Side-chain edits in a nanobody modelled against SigI

The target is the RNA polymerase sigma factor SigI from Mycobacteriaceae.

Target sequence: MAGAAPAAVGVDAAEHRQVTDAFITACANGDLAALASVLDPSVWGVGTVLTDPALRQVNHGRHDVATNLLRYLGPGATVVSAAEPVLLAYDRRRLFAVVVLTIRDGLVLKIEATADPSARTQ

Starting nanobody, numbered sequentially along the chain: EVQLVESGGGLVQPGGSLRLSCAASDYDVSENYMGWYRQAPGKGREFVAAIFAGLGAVYADSVKGRFTISRDNSKNTVYLQMNSLRAEDTAVYYCAAVEVGLGVSYYWGQGTQVTVSS

Predicted complex (target, then binder):
């Protein structure tokens, strides 16, 4: 018998779900403006590539972060929630990235991504 | 159906260690996401650590350097090694799995209690 899911937090959890859903939708649509609109003006992101850690990247600001996100998580990828704050990115049915969001005041402040680009090779 | 069973919780003094296990059925841990979450009384669910594709691990800032996630594919089991435990680590720990098909299905274990108390 599967166990019960942990209880979600109150109003803040609903707000976090709304922001996460908007993030996922913007990625699926390749919508740079929509994606930038859910990011904090001081947003920053860090990406790590499992097969080459020297390719670690840091990006700052709505535009640069959103542009980089769409390069990897835009149309062609399927992004789903794995329970807050974790998102999973699939290429078809192969998991290629795990993304952790930090949400503050209804906006995404930090994005931490770890990717396995070998999962995208056919 | 996916089933997850956590074990390894207990009572430990601050600074001590515990190793949690999450044994999975009908879910291949070598190919898929497995996450650890925790929930203290009266508080919301908190992400702890995750492993995916067997290659990578992600940790919450509050546990980096103290906790290590790993797996044993022959036992289809994911582990959470918890060192340098603190009172604030006291919680029920849950493992979580995700299946993606036409929709997304979420699976949770029943949890294992970790209590850090002097």

All structures are computed, and whether an edit strengthens, weakens or preserves binding is predicted rather than measured.

The first design makes Y33M, L55F, G56A and V98Y. In the starting nanobody, Tyr33 rests on target Ala82, Val86 and Leu88, and Val98 on Ala82 and Leu88, while Leu55 and Gly56 only graze the target. Relative to the start, predicted binding deteriorates sharply. Phe55 spreads across target residues 95 to 98, but Met33 keeps only Val86, and Tyr98 leaves Leu88. The loss of cover over Leu88 may outweigh the gain.

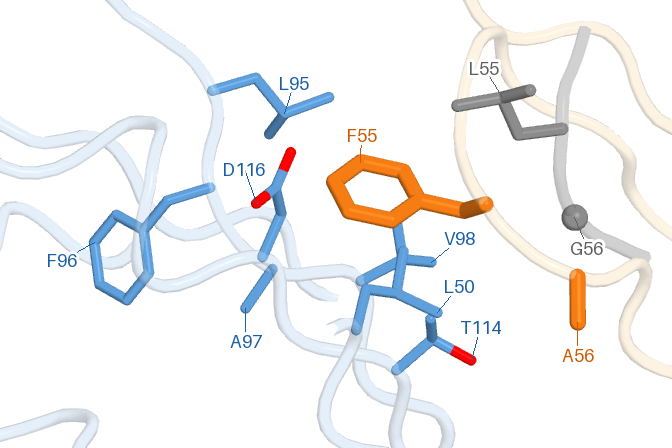
L55F and G56A near target Leu95, Phe96 and Thr114, with old side chains gray, new ones orange and target residues blue. Each close-up shows one of several predicted models, with close polar atoms joined by dashes; some don't hold up in repeat predictions, and the text doesn't count them.

The next design combines N32T, F52Y and V98L. Binder Asn32 brushes target Leu95, Phe52 lies among target Leu50, Leu95, Ala97, Val98 and Thr114, and the binder's own Val98 meets Ala82 and Leu88. The edits greatly weaken predicted affinity. No reliable pose emerges, though a hydroxyl at 52 may suit these largely nonpolar surroundings poorly.

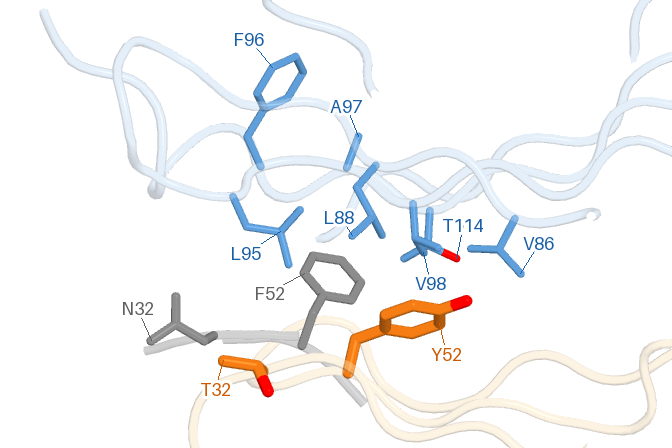
F52Y and N32T near target Leu88, Leu95 and Val98.

Y33N, F52Y, L55F and G101A alter both of those aromatic contacts, along with Leu55 and Gly101, which skims target Arg93. Against the running best, still the start, computed binding is judged worse. Tyr52 and Phe55 find hydrophobic partners, but Asn33 merely grazes target Tyr90. A short amide probably cannot replace the ring over Val86 and Leu88.

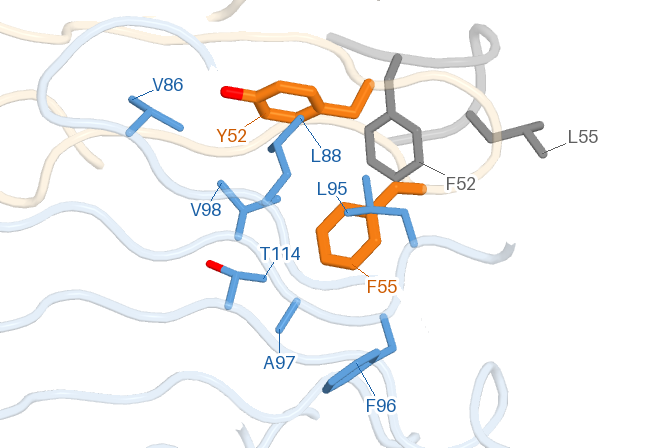
L55F and F52Y near target Leu88, Leu95 and Val98.

Y33W, F52R, G56E and V104L change the same two rings, the peripheral Gly56, and Val104, which sits against target Val80. Predicted affinity drops steeply. The binder cannot be placed with confidence, and burying arginine's charge among nonpolar residues is one plausible cost.

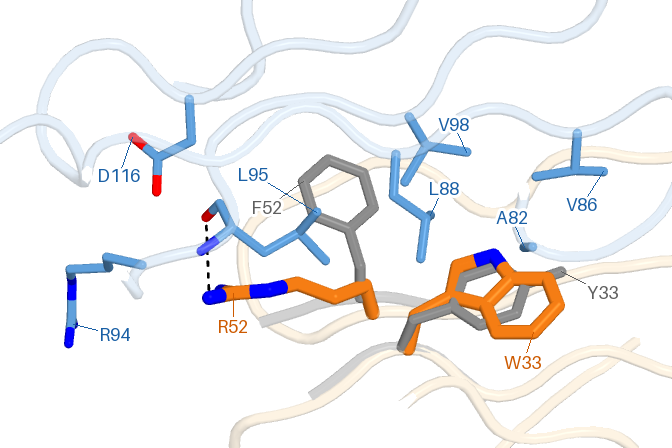
Y33W and F52R near target Val86, Leu88 and Leu95.

Y33T, A53G and L55F replace Tyr33 and two CDR2 residues that lightly touch target Asp116. Modelled binding deteriorates greatly. With no dependable pose, the cause is uncertain, although threonine offers much less surface than tyrosine.

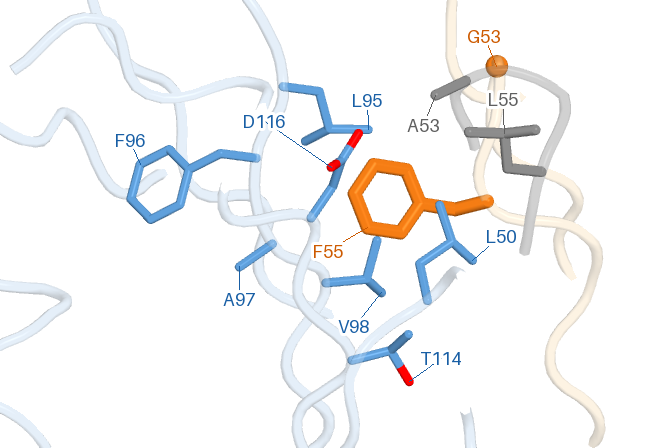
L55F and A53G near target Leu95, Phe96 and Asp116.

F52N, G101E and Y106L remove the ring beside target Leu95, the glycine near Arg93, and a tyrosine that lies on Ser81 and Ala82 and hydrogen-bonds to the Ser81 backbone. Predicted affinity improves, and all three edits enter the running best. Asn52 retains target Val98 and hydrogen-bonds to both the backbone and side chain of Thr114. Glu101 only skims Arg93, and Leu106 keeps just Ala82. The new hydrogen bonds may explain the gain, but no edit is isolated.

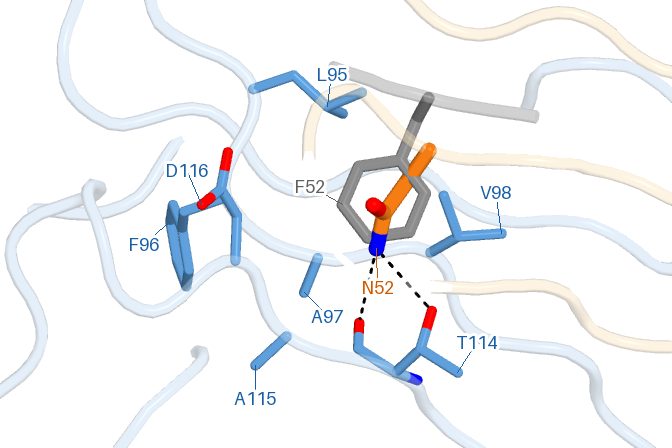
F52N near target Val98 and Thr114.

On this new background come Y33F, G56S and Y107I. Tyr33 now touches target Val98 as well as Ala82, Val86 and Leu88, Gly56 grazes Thr114, and Tyr107 has no lasting partner. Computed binding is judged far worse. Ser56 settles against Thr114, but Phe33 loses Ala82, and framework contacts with target Pro6 and Ala7 disappear. These scattered losses suggest a slightly poorer overall fit.

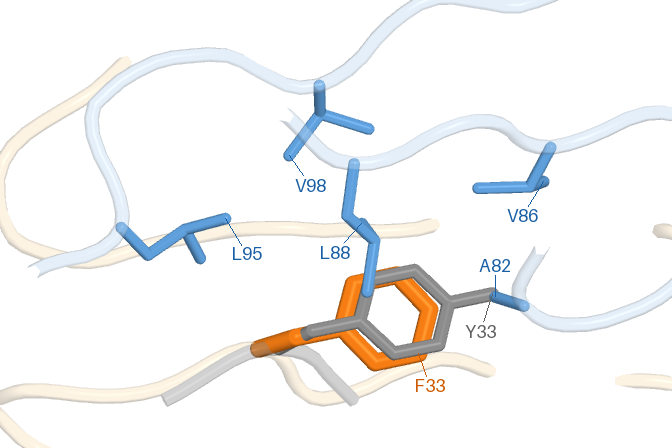
Y33F near target Ala82, Val86 and Leu88.

Another design makes L55I, V104I, L106V and Y107F. Leu55 now rests on target Ala115 and Asp116, Val104 on Val80 and Leu106 on Ala82, while Tyr107 remains free. Predicted affinity goes down. Positions 104 and 106 keep their partners, but Ile55 only brushes target Leu50, and binder Tyr33 loses Ala82. Isoleucine branches closer to the backbone than leucine and may fit this spot less well.

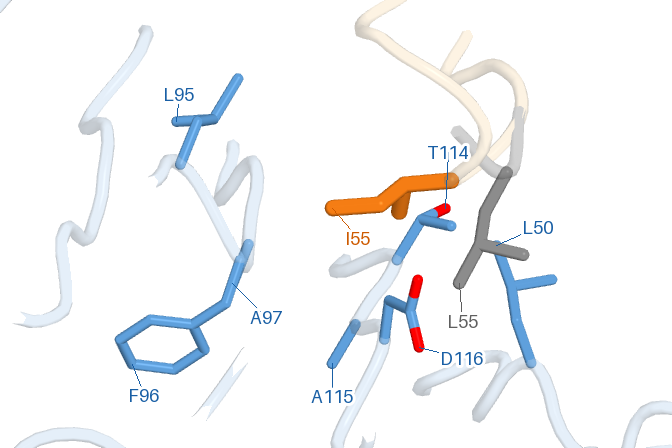
L55I near target Leu50, Ala115 and Asp116.

G54L, L55F, V58A and Y59R all fall in CDR2. Besides Leu55, they replace Gly54, which has no steady partner, Val58, which meets target Val100, Glu112 and Thr114, and Tyr59, which grazes Glu112. Predicted binding deteriorates sharply. No trustworthy pose results. Losing glycine could strain the loop, and alanine would cover less of the target than valine.

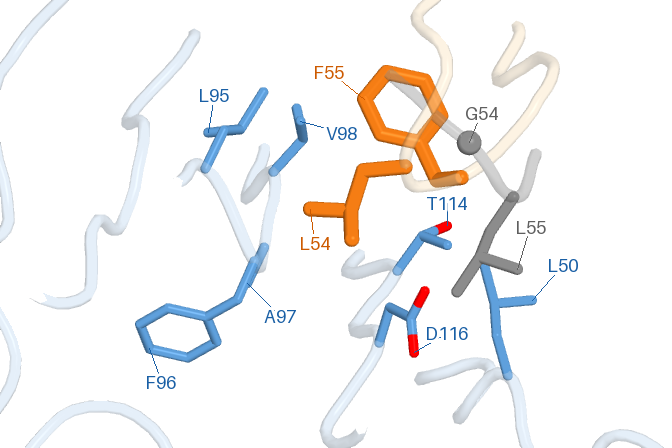
L55F and G54L near target Leu95, Phe96 and Asp116.

N52Y, G54H, L55Y and Y107V exchange the asparagine bonded to target Thr114, the leucine on Ala115 and Asp116, and two residues without stable contacts. Modelled affinity weakens greatly. The pose is unresolved, but three added rings could crowd CDR2.

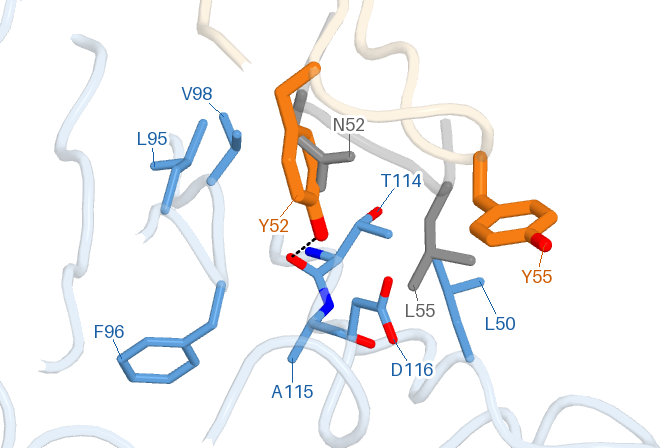
N52Y and L55Y near target Val98, Thr114 and Asp116.

Y33F, Y59R and E101Y alter the tyrosine over target Ala82, Val86, Leu88 and Val98, plus light contacts with Glu112 and Arg93. Against the running best, computed binding is judged worse. Arg59 forms no salt bridge with Glu112, Tyr101 finds no partner, and Phe33 again loses Ala82. That repeated loss suggests the hydroxyl gives Tyr33 useful reach.

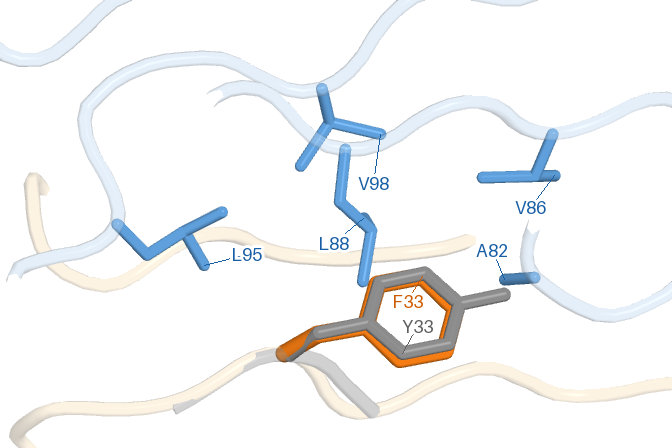
Y33F near target Ala82, Leu88 and Val98.

L55V, V58K, E101D and Y107E shorten the residues beside target Asp116 and Arg93, and put charges in place of the free Tyr107 and of Val58, which touches target Val100, Glu112 and Thr114. Predicted affinity falls steeply. No convincing pose is available to explain it, though lysine may be a poor neighbour for target Val100.

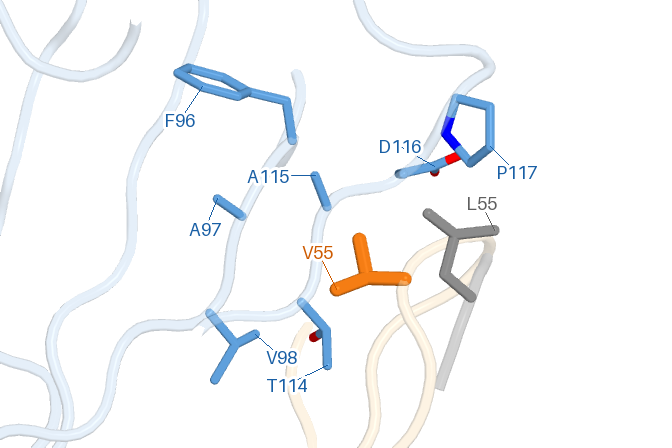
L55V near target Thr114, Ala115 and Asp116.

E31T, N52V, V58Y and L106Y replace a glutamate grazing target Leu95, the asparagine bonded to Thr114, the valine on Val100, Glu112 and Thr114, and the leucine on Ala82. Predicted binding improves, and all four edits pass into the running best. Thr31 stays peripheral, while Val52 meets target Leu88 and Val98. Tyr58 covers target Val98 and Val100 and hydrogen-bonds to Thr114, as does the backbone of binder Leu55. The restored Tyr106 regains its bond to the Ser81 backbone. Together the edits appear to extend hydrophobic cover while still giving Thr114 polar partners.

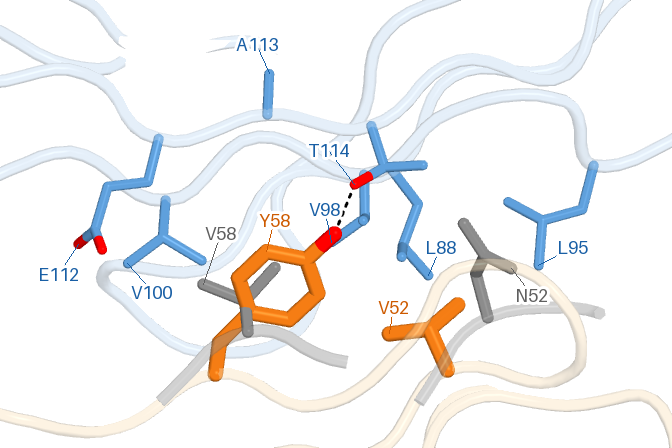
V58Y and N52V near target Leu88, Val98, Val100 and Thr114.

From there, the next design makes Y33G, A50R, L55I and Y59R. Tyr33 covers target Ala82, Val86 and Leu88, Ala50 skims Val86, and Tyr59 is free. Leu55 now lies along target residues 95 to 98 and Thr114. Predicted affinity weakens greatly. Ile55 keeps the nonpolar contacts but not the backbone bond, Gly33 loses touch with the target, and Arg50 only grazes Ala82 and Val86. Arginine probably cannot make up for the missing ring.

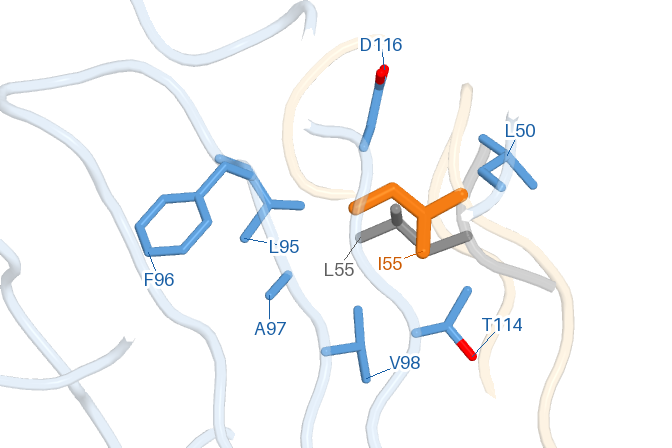
L55I near target Leu95, Phe96, Val98 and Thr114.

A50I, L55I and V98I place isoleucine at the light contact with target Val86, at the leucine along residues 95 to 98, and at the valine on Ala82. Computed binding is judged far worse. The pose shifts: Ile50 reaches Val86 while binder Tyr33 loses it, Ile98 stays on Ala82, and Ile55 retains only Thr114. The added bulk may push the binder out of position.

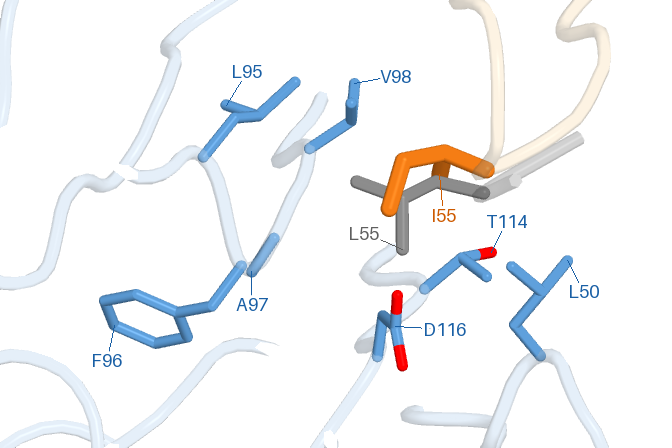
L55I near target Leu95, Val98 and Thr114.

Y33R, V52R, L55Y and Y58W replace the residues that jointly cover target Val86, Leu88, Leu95, Val98 and Val100. Predicted affinity drops sharply. The model gives no secure pose, and two charges and two enlarged side chains would plausibly disrupt this nonpolar surface.

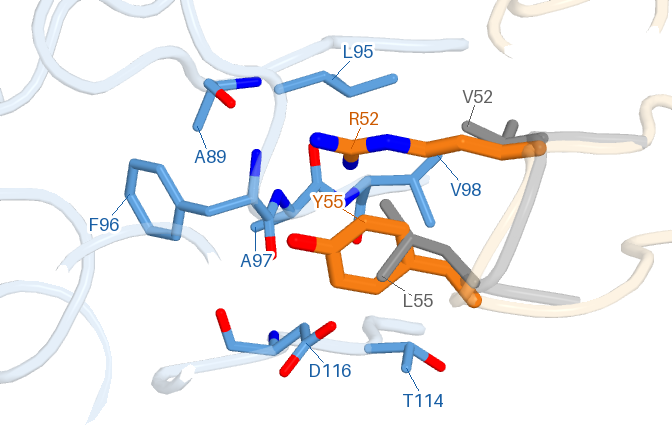
L55Y and V52R near target Leu95, Val98 and Thr114.

Y33L, V52L and V104I change two residues that share target Leu88 and one resting on Val80. Modelled binding deteriorates greatly. There is no reliable pose to interpret, but since all three replacements are hydrophobic, shape seems to matter as well as chemistry.

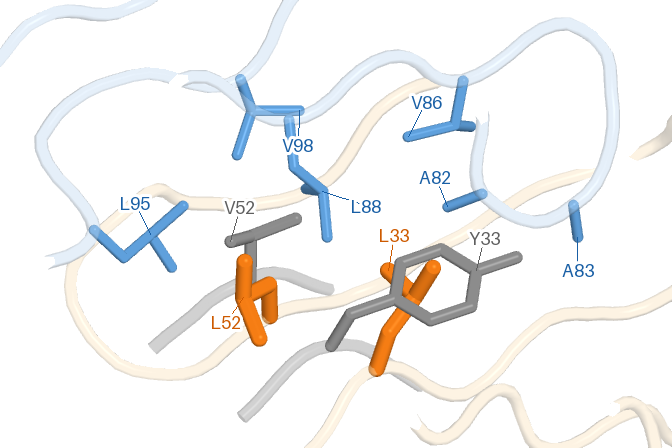
Y33L and V52L near target Val86, Leu88 and Val98.

A50E, V98Y and Y106N alter the alanine near target Val86, the valine on Ala82 and the tyrosine bonded to Ser81. Predicted affinity weakens greatly. Tyr98 spreads over target Val80, Ser81, Ala82 and Leu88, but Asn106 lacks the Ser81 bond and Glu50 presses a charge against Val86. Binder Leu55 also loses its bond to Thr114, and Lys64 its salt bridge to Glu112. These polar costs probably exceed the gain in packing.

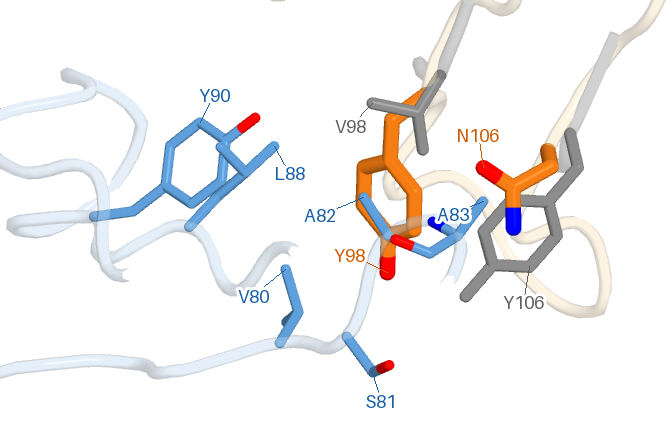
V98Y and Y106N near target Val80, Ser81, Ala82 and Leu88.

The best design overall is therefore the one produced by E31T, N52V, V58Y and L106Y. It differs from the start by E31T, F52V, G101E and V58Y, has a confidently modelled interface, and is predicted to bind far better.

Final nanobody: EVQLVESGGGLVQPGGSLRLSCAASDYDVSTNYMGWYRQAPGKGREFVAAIVAGLGAYYADSVKGRFTISRDNSKNTVYLQMNSLRAEDTAVYYCAAVEVELGVSYYWGQGTQVTVSS

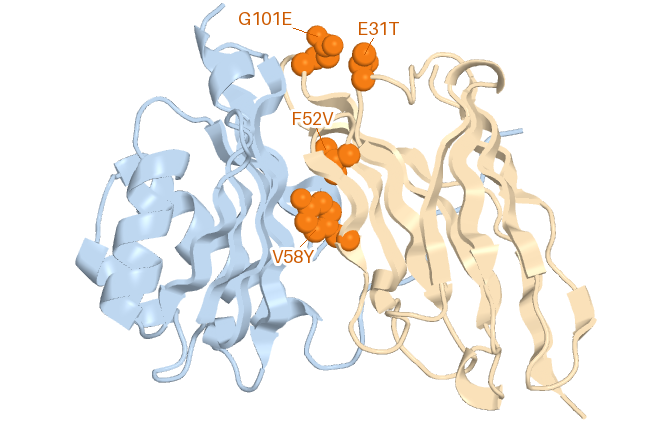
The whole final complex, with the target pale blue, the binder pale orange and side chains differing from the start as orange spheres.

The predictions favor close coverage of the target's hydrophobic strands, supported by hydrogen bonds. They favor Tyr33 over target Ala82, Val86 and Leu88, and Leu55 along residues 95 to 98, since every design replacing either fares worse. Position 52 suits a compact valine or asparagine. Tyrosine suits position 58, covering target Val98 and Val100 while bonding to Thr114, and position 106, bonding to the Ser81 backbone, although one improved design carries leucine there. The binder's Val98, Val100 and Val104 supply small nonpolar contacts with target Ala82, Tyr90 and Val80.

The unedited framework also contributes. Tyr37 and Gln39 bond to the target backbone, Phe47 covers Pro85 and Val86, Arg45, Tyr94 and Trp108 meet Pro6, and Asp61 and Lys64 pair with Lys110 and Glu112. The predictions disfavor charges facing the hydrophobic surface, larger residues at binder positions 50, 54 and 98, and extra contacts gained at the expense of existing ones. Because edits always come in groups, each preference for a single position remains an inference.